# Reading a nanobody interface with a UPF0033 domain protein

The starting design was a nanobody (VHH) that had no reliably modelled position on its target, a UPF0033 domain-containing protein from Acetobacteraceae. All structures here were generated by a model, and the effects on binding were predicted from them rather than measured.

Target sequence: MQDNRVPDTVMLDITGEKCPMTFVRTRLALDGLLPGGLLAVHLRGAEPHKNVTQSVRALGHLILADQAELDGTFVLTIQKKLVAPPSA

Starting nanobody: QGQLVESGGGLVQPGGSLRLSCADAGSTFSTAVLGWYRQAPGKERELVARINSQGEASYADFVKGRFTISRDNAKSTLYLQMNSLKPEDTAMYYCAKFLFSLSRGLQSYWGQGTRVTVSA

In silico complex, binder last:
């Protein structure tokens, strides 16, 4: 049924935050992940949704899912960018 | 919530090709994020590739263009085409499905694995 063994998976709830803190908290969470790690961000409102989506993509991360909820919130599932190691 | 079943593994010579399949009996395939992972003996499980519901794929660096992830939503099947196989690709390969639940966060579902052996 379920399996909680997904490595480097983090949940972040920023539904109570305003810009720029929505992006700041998202960026900090992503910075703490290993390459390929997953972050699910729960956020409220069209403006934070737009800003976080654009900012995450600008940093090179991949949006794996973008789910609108019935209560006016969104869940973004983000993969921390895969970076070539320096030794390659 | 659905069961993931991998197939297509086997023994192959270096330079060979294999196509892995992962069938999902569940109802959430078309909206799910899907991925392939592998675990070699004595090593930790590692990401090979992921694909989102819109077909955007990402690959681990070691893939170097040799593998292609794809999905067929009509058949609820995830694929991994593996070309130019090397001995270091020897591992158990796992299919994964990722779903979000507000009450439980990001959830993962895994298959039992299919073995790939690359040797002369």
């Amino acid at each position: 049924m379920q399996d909680n063994r997904v490595p480097d998976t983090v949940m972040l709830d920023i539904t109570g935050e305003k810009c720029p803190m929505t992006f700041v908290r998202t960026r900090l969470a992503l910075d703490g992940l290993l390459p390929g790690g997953l972050l699910a961000v729960h956020l409220r409102g069209a403006e934070p949704h737009k800003n976080v989506t654009q900012s995450v993509r600008a940093l090179g991360h991949l949006i794996l899912a973008d789910q609108a909820e019935l209560d006016g919130t969104f869940v973004l599932t983000i993969q921390k960018k895969l970076v070539a190691p320096p030794s390659a | 919530q659905g069961q993931l079943v991998e197939s297509g593994g086997g023994l192959v010579q270096p330079g060979g090709s294999l196509r892995l399949s992962c069938a999902d009996a569940g109802s959430t395939f078309s909206t799910a994020v899907l991925g392939w992972y592998r675990q070699a003996p004595g090593k930790e499980r590692e990401l090979v590739a992921r694909i989102n519901s819109q077909g955007e794929a990402s690959y681990a660096d070691f893939v170097k263009g040799r593998f292609t992830i794809s999905r067929d939503n009509a058949k609820s099947t995830l694929y991994l085409q593996m070309n130019s196989l090397k001995p270091e690709d020897t591992a158990m390969y796992y299919c994964a499905k990722f779903l979000f639940s507000l009450s439980r966060g990001l959830q993962s579902y895994w298959g039992q694995g299919t073995r790939v052996t690359v040797s002369a």

Numbering runs sequentially along each chain, not by an antibody scheme. Every edit was made in the nanobody, and each design was compared with the template, meaning the best design up to that point.

## 1. Position 108

With tyrosine in place of Ser108 in CDR3, predicted affinity rose. The nanobody now took up a defined position, with Tyr108 lying against target Val6 and Leu38 and hydrogen bonding to target Thr9. Tyrosine offers a hydroxyl as serine does, but adds a ring that can cover nonpolar side chains, which probably helped anchor the loop. This design became the template.

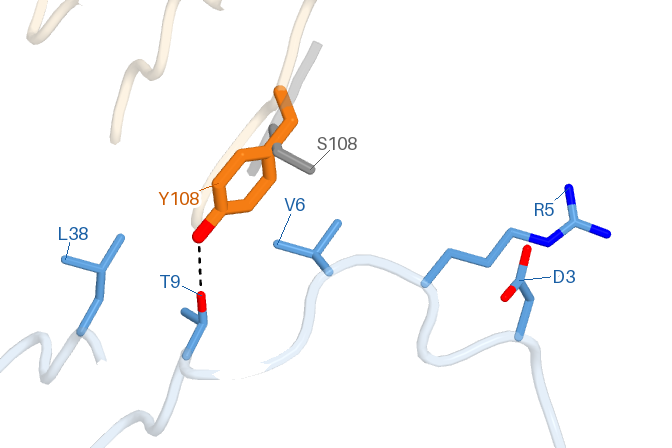
Tyrosine (orange) in place of Ser108 (gray), with target residues in blue, including Val6, Thr9 and Leu38. The close-ups each come from a single predicted structure, whose polar contacts are dashed; a bond that most other predictions lack is treated as absent in the text.

## 2. Positions 56 and 102

Tyrosine in place of Glu56 in CDR2 and glutamine in place of Leu102 in CDR3 made predicted affinity fall sharply. In the template, Glu56 rested on target Leu62, while Leu102 fitted against target His42, Glu69 and Val75. The edited nanobody could not be placed with confidence. A polar amide may have suited the leucine site poorly, though either edit could have been responsible.

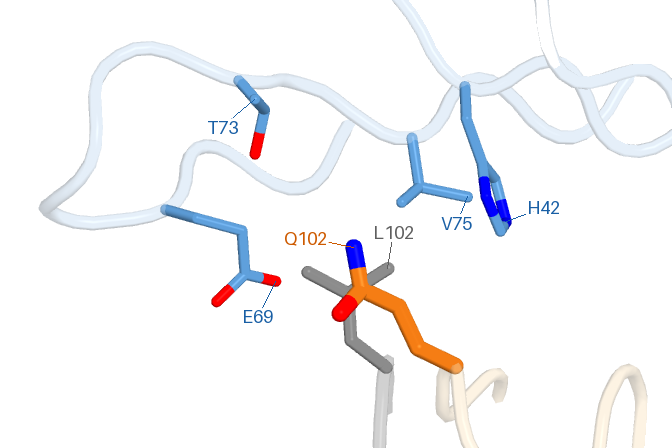
Glutamine in place of Leu102, near target His42, Glu69 and Val75.

## 3. Positions 100 and 102

Two CDR3 edits, tryptophan in place of Phe100 and histidine in place of Leu102, were strongly disfavored by the calculation. Phe100 had covered target Met11, Ala40 and Val75, with a backbone hydrogen bond to target Gln67. No dependable arrangement remained. Tryptophan may have been too bulky for that nonpolar patch, or histidine too polar for the neighboring site.

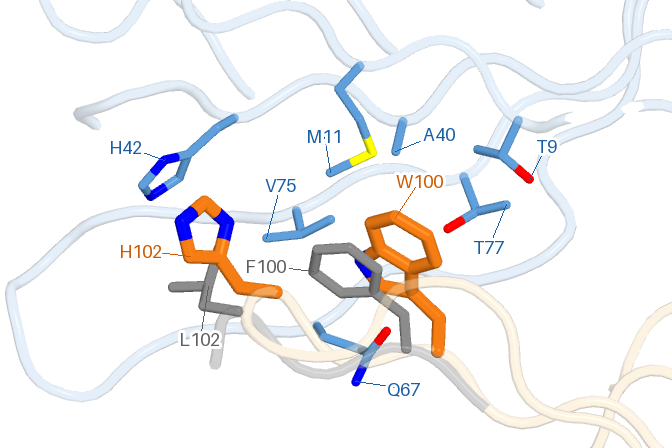
Tryptophan in place of Phe100 and histidine in place of Leu102, with target Met11, Ala40, His42 and Val75.

## 4. Positions 58 and 59

With asparagine in place of Ser58 and isoleucine in place of Tyr59, both in CDR2, the design was predicted to bind far more weakly. Ser58 had hydrogen bonded to target Gln79, whereas Tyr59 only grazed target Leu82. The model no longer settled on a complex, so disruption of the serine's bond was a plausible but unconfirmed cause.

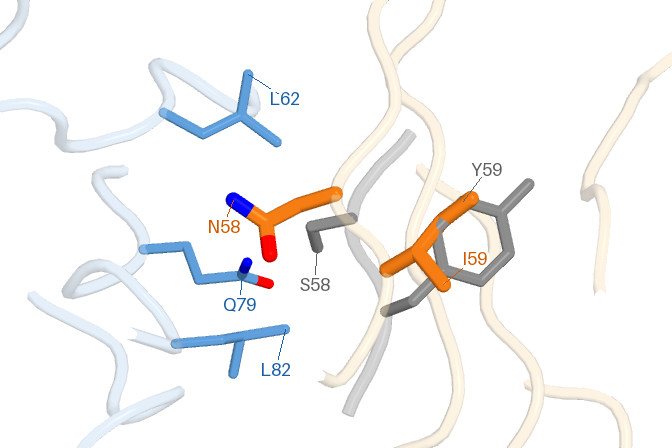
Asparagine in place of Ser58 and isoleucine in place of Tyr59, beside target Leu62, Gln79 and Leu82.

## 5. Positions 56 and 102

For alanine in place of Glu56 and phenylalanine in place of Leu102, the predicted effect was strongly negative. Again the nanobody's position became uncertain. Alanine offers little reach toward target Leu62, and phenylalanine, although nonpolar like leucine, may have been the wrong shape for the space by target His42 and Val75.

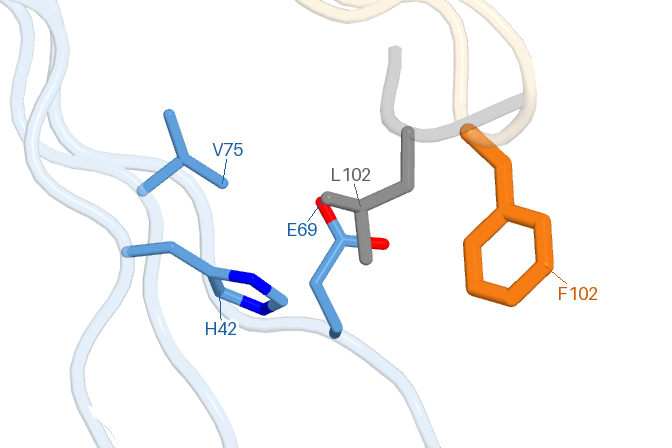
Phenylalanine in place of Leu102, with target His42, Glu69 and Val75.

## 6. Positions 54 and 104

Aspartate in place of Gln54 in CDR2 came with threonine in place of Arg104 in CDR3, and predicted affinity decreased. Neither position touched the target consistently before or after, so the contacts did not explain the result. Both edits made the net charge more negative, which might have mattered at longer range.

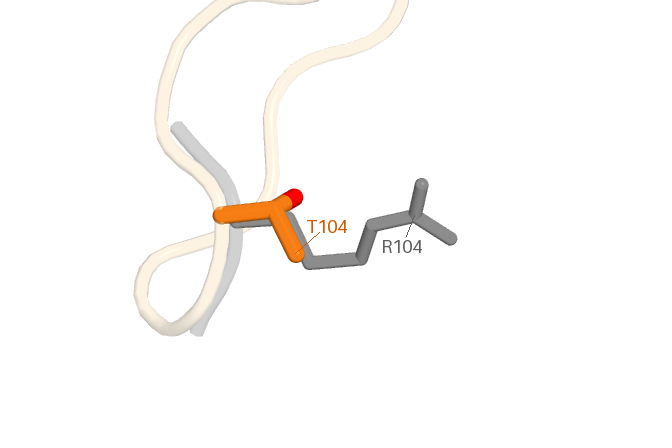
Threonine in place of Arg104, with no target residue near enough to draw.

## 7. Positions 50 and 102

With asparagine in place of both Arg50 in CDR2 and Leu102, predicted affinity fell steeply. Arg50 had hydrogen bonded to the target's Gly36 backbone and Gln79, while lying against its Leu38 and Gln79. The edited design had no trustworthy binding geometry. Asparagine was probably too short to replace the arginine, too polar to replace the leucine, or both.

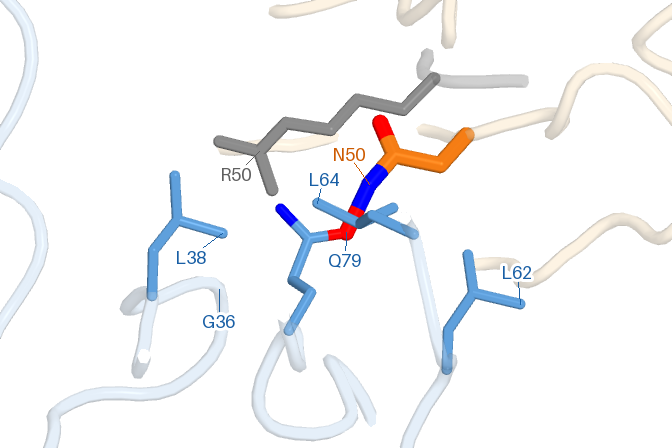
Asparagine in place of Arg50, near target Gly36, Leu38 and Gln79.

## 8. Positions 33 and 98

With isoleucine in place of Val33 in CDR1 and leucine in place of Phe98 in CDR3, the design was predicted to bind more tightly. Val33 had touched only target Leu64, but isoleucine, one carbon larger, also reached target Ala65 and Thr77. Leu98 brushed target Leu38, where phenylalanine had made no lasting contact. Fuller packing was the likely benefit, and both edits entered the template.

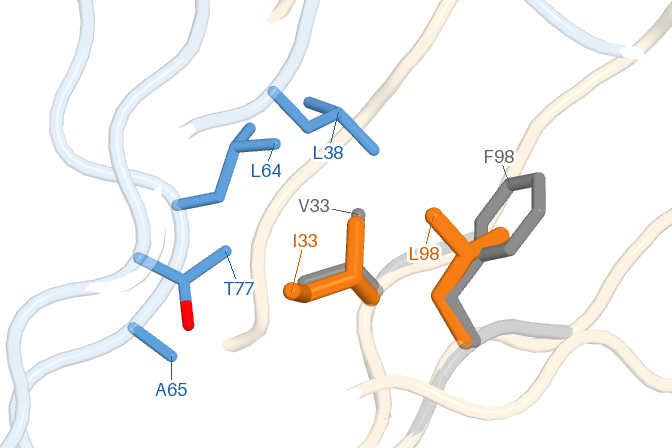
Isoleucine in place of Val33 and leucine in place of Phe98, with target Leu38, Leu64, Ala65 and Thr77.

## 9. Positions 50 and 109

Threonine in place of Arg50, paired with serine in place of Tyr109 in CDR3, was heavily disfavored by the calculation. Thr50 kept a hydrogen bond to target Gln79 but lost the target's Gly36 and Leu38. Position 109 made no stable contact either way.

Elsewhere, Phe100 lost its backbone bond to target Gln67. A new salt bridge from nanobody Glu44 to target Arg5 and contact from nanobody Leu106 to target Thr77 did not compensate. The contacts pointed to the missing arginine, although that edit was not isolated.

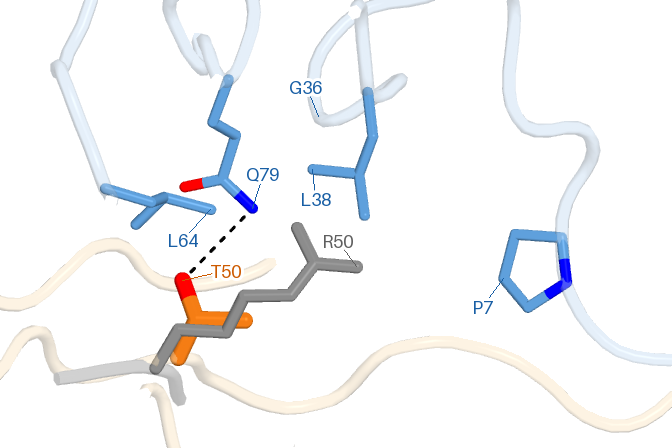
Threonine in place of Arg50, with target Gly36, Leu38 and Gln79.

## 10. Position 58

Glutamine in place of Ser58 had a negative predicted effect. It preserved the hydrogen bond to target Gln79 and added contact with target Leu62, while the nanobody shifted and its Leu106 met target Thr77. Accommodating the longer side chain may have compromised the overall fit despite the added contacts.

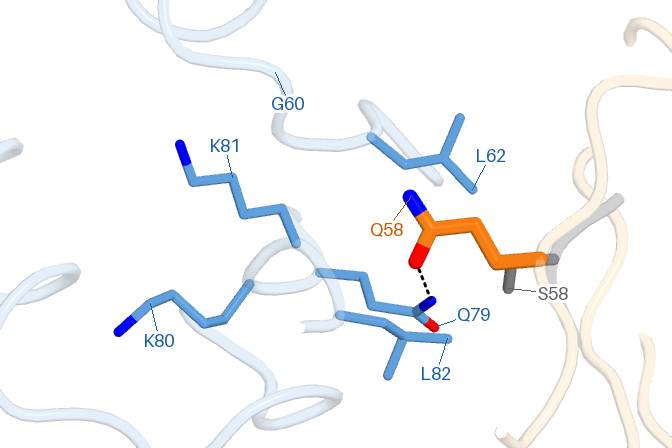
Glutamine in place of Ser58, beside target Leu62, Gln79 and Leu82.

## 11. Position 102

With valine in place of Leu102, predicted affinity decreased. Valine still met target His42 and Glu69 but no longer reached target Val75, and nanobody Leu106 lost contact with target Leu38. This single edit suggested that nonpolar character was not enough and that leucine's length mattered.

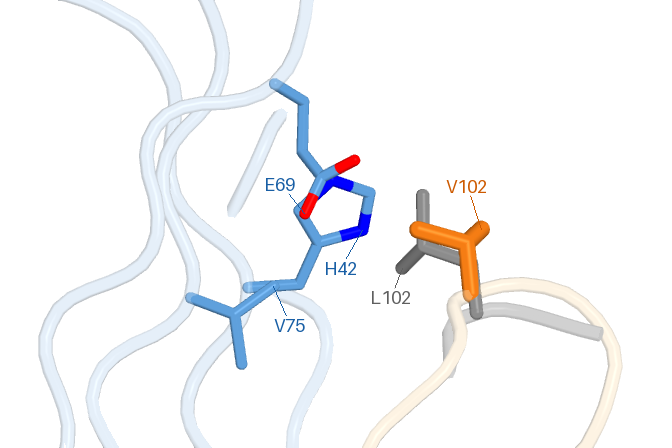
Valine in place of Leu102, near target His42, Glu69 and Val75.

## 12. Position 33

Valine in place of Ile33 restored the starting residue, and predicted affinity fell. Contact with target Leu64 survived, but those with target Ala65 and Thr77 disappeared. Because Leu98 stayed, this comparison supported a contribution from isoleucine itself in design 8.

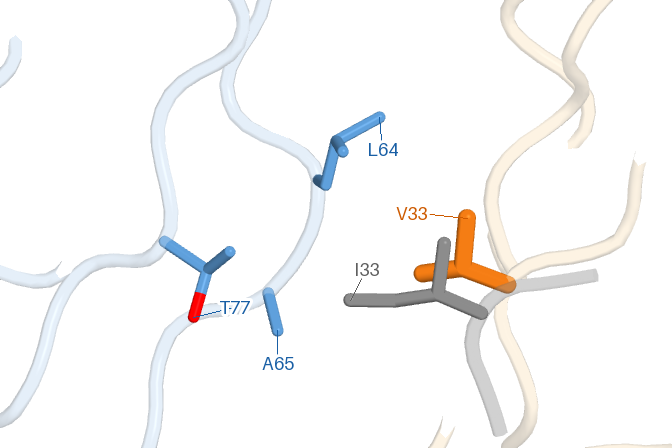
Valine in place of Ile33, with target Leu64, Ala65 and Thr77.

## 13. Positions 56 and 106

Valine in place of Glu56, together with phenylalanine in place of Leu106 in CDR3, was favored by the calculation. Val56 kept the contact with target Leu62 while removing a charge beside that nonpolar residue. Phe106 retained target Thr9 and Leu38 and extended to target Leu39, Ala40 and Thr77, its flat ring plausibly suiting this surface of adjacent strands.

Nanobody Asn52 moved its hydrogen bond from the backbone of target Ile63 to that of Leu64, and Ile33 lost its contacts with target Ala65 and Thr77. Neither edit could be credited alone, and both were carried into the template.

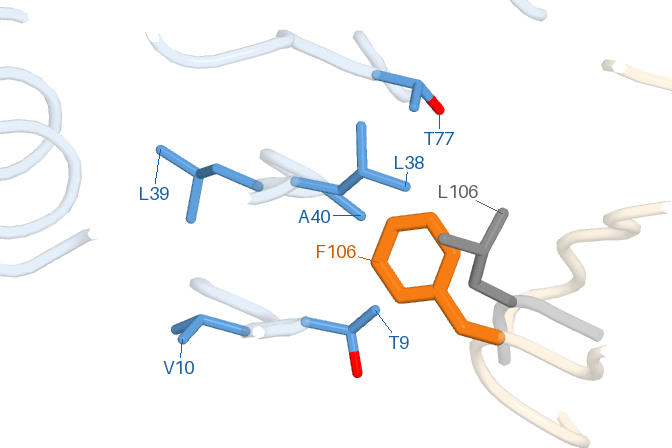
Phenylalanine in place of Leu106, with target Thr9, Leu38, Leu39, Ala40 and Thr77.

## 14. Positions 50 and 102

With tryptophan in place of Arg50 and tyrosine in place of Leu102, predicted affinity decreased greatly. No convincing complex emerged. Tryptophan lacks arginine's flexible reach and multiple hydrogen bond donors, and tyrosine may have crowded the site by target His42 and Val75.

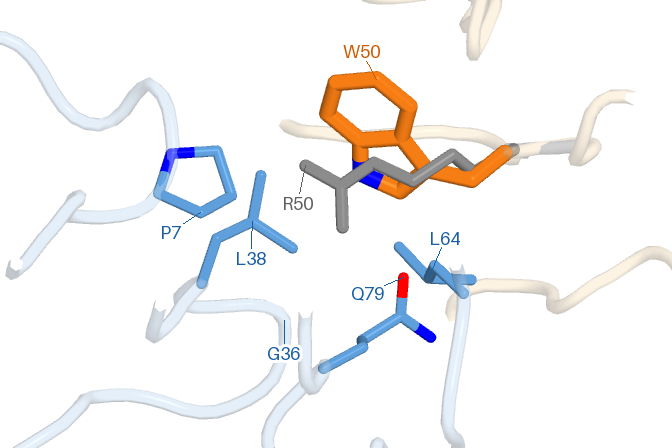
Tryptophan in place of Arg50, overlaid on the template's pose near target Gly36, Leu38 and Gln79.

## 15. Positions 50 and 108

The design carrying valine in place of Arg50 and phenylalanine in place of Tyr108 was predicted to bind more weakly. Val50 touched target Leu64 but gave up the hydrogen bonds to target Gly36 and Gln79, and Val56 left target Leu62. Tyr108 touched only target Val6 in this template, whereas Phe108 also reached target Pro7, Thr9 and Leu38. The losses around CDR2 probably outweighed that broader packing.

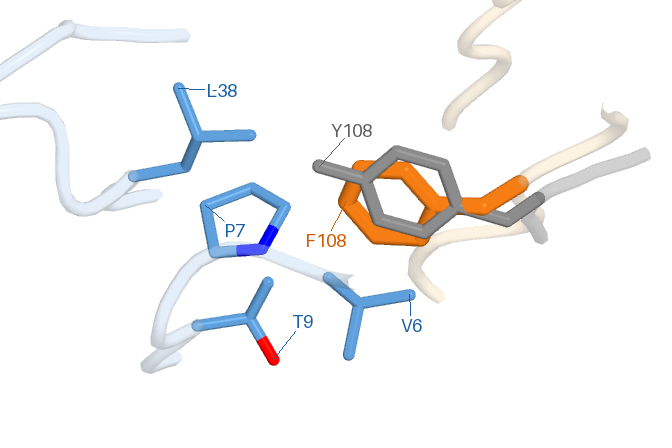
Phenylalanine in place of Tyr108, beside target Val6, Pro7, Thr9 and Leu38.

## 16. Positions 106 and 108

For leucine in place of Phe106 and alanine in place of Tyr108, the predicted effect was negative. Leu106 gained target Val6 but lost target Leu39, Ala40 and Thr77. Ala108 still touched target Val6 and formed a backbone-to-backbone hydrogen bond with target Asn4.

The nanobody shifted, bringing its Ile33 to target Thr77 and its Leu98 to target Val6, but taking its Leu102 off target Val75. The smaller side chains apparently could not replace the coverage of the rings.

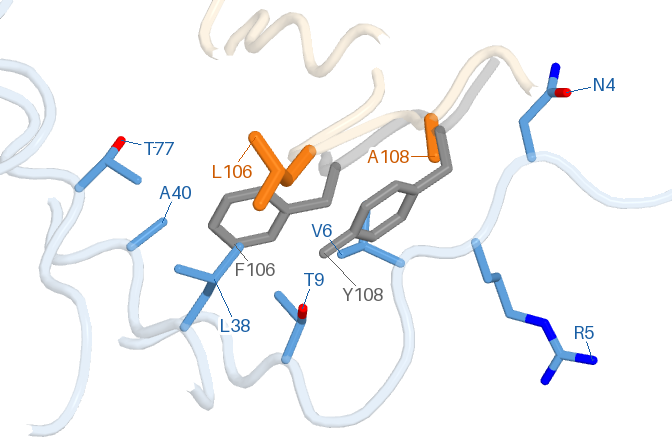
Leucine in place of Phe106 and alanine in place of Tyr108, with target Asn4, Val6, Thr9, Leu38, Ala40 and Thr77.

## 17. Positions 50 and 58

With tyrosine in place of Arg50 and isoleucine in place of Ser58, predicted affinity fell sharply. Tyr50 hydrogen bonded to target Gln79 and lay against it, but missed target Gly36 and Leu38. Ile58, lacking a hydroxyl, traded its bond to target Gln79 for contact with target Leu82. Asn52 lost its bond to the target Leu64 backbone, although Tyr108 gained target Thr9. The thinner hydrogen bond network was a likely cause.

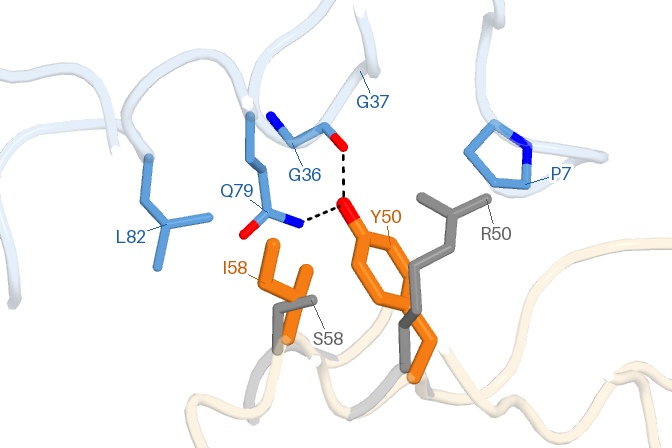
Tyrosine in place of Arg50 and isoleucine in place of Ser58, with the template overlaid on the new pose near target Gly36, Gln79 and Leu82.

## The overall best design and what the predictions favor

Design 13 ranked highest and was predicted to bind far more tightly than the start, from which it differed by Ile33, Val56, Leu98, Phe106 and Tyr108.

Final sequence: QGQLVESGGGLVQPGGSLRLSCADAGSTFSTAILGWYRQAPGKERELVARINSQGVASYADFVKGRFTISRDNAKSTLYLQMNSLKPEDTAMYYCAKLLFSLSRGFQYYWGQGTRVTVSA

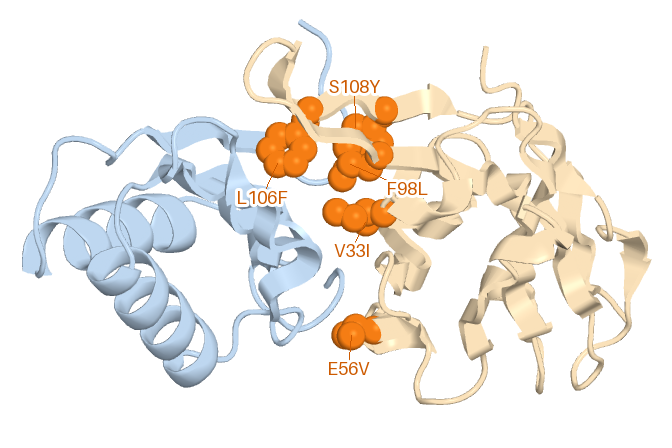
The whole final complex, with the target in pale blue, the nanobody in pale orange and side chains that differ from the start as orange spheres.

The predictions favored nonpolar CDR3 side chains spread over the target's strands: Phe100 on target Met11, Ala40 and Val75, Leu102 on target His42, Glu69 and Val75, and an aromatic ring at 106 across target Thr9, Leu38 to Ala40, and Thr77. Tyrosine was preferred to serine at 108, beside the target loop bearing Val6. The target's Leu62 and Leu64 were met by branched nonpolar residues, Val56 and Ile33.

In CDR2 they favored hydrogen bonding groups of suitable length: a long Arg50 spanning target Gly36 and Gln79, Asn52 at the target Leu64 backbone, and a small Ser58 at target Gln79.

Every design that replaced Arg50, Ser58 or Leu102 was disfavored, although only glutamine at 58 and valine at 102 were tested alone. The predictions therefore argued against lengthening Ser58, changing the size or polarity of Leu102, or trading the CDR2 hydrogen bonds for extra packing.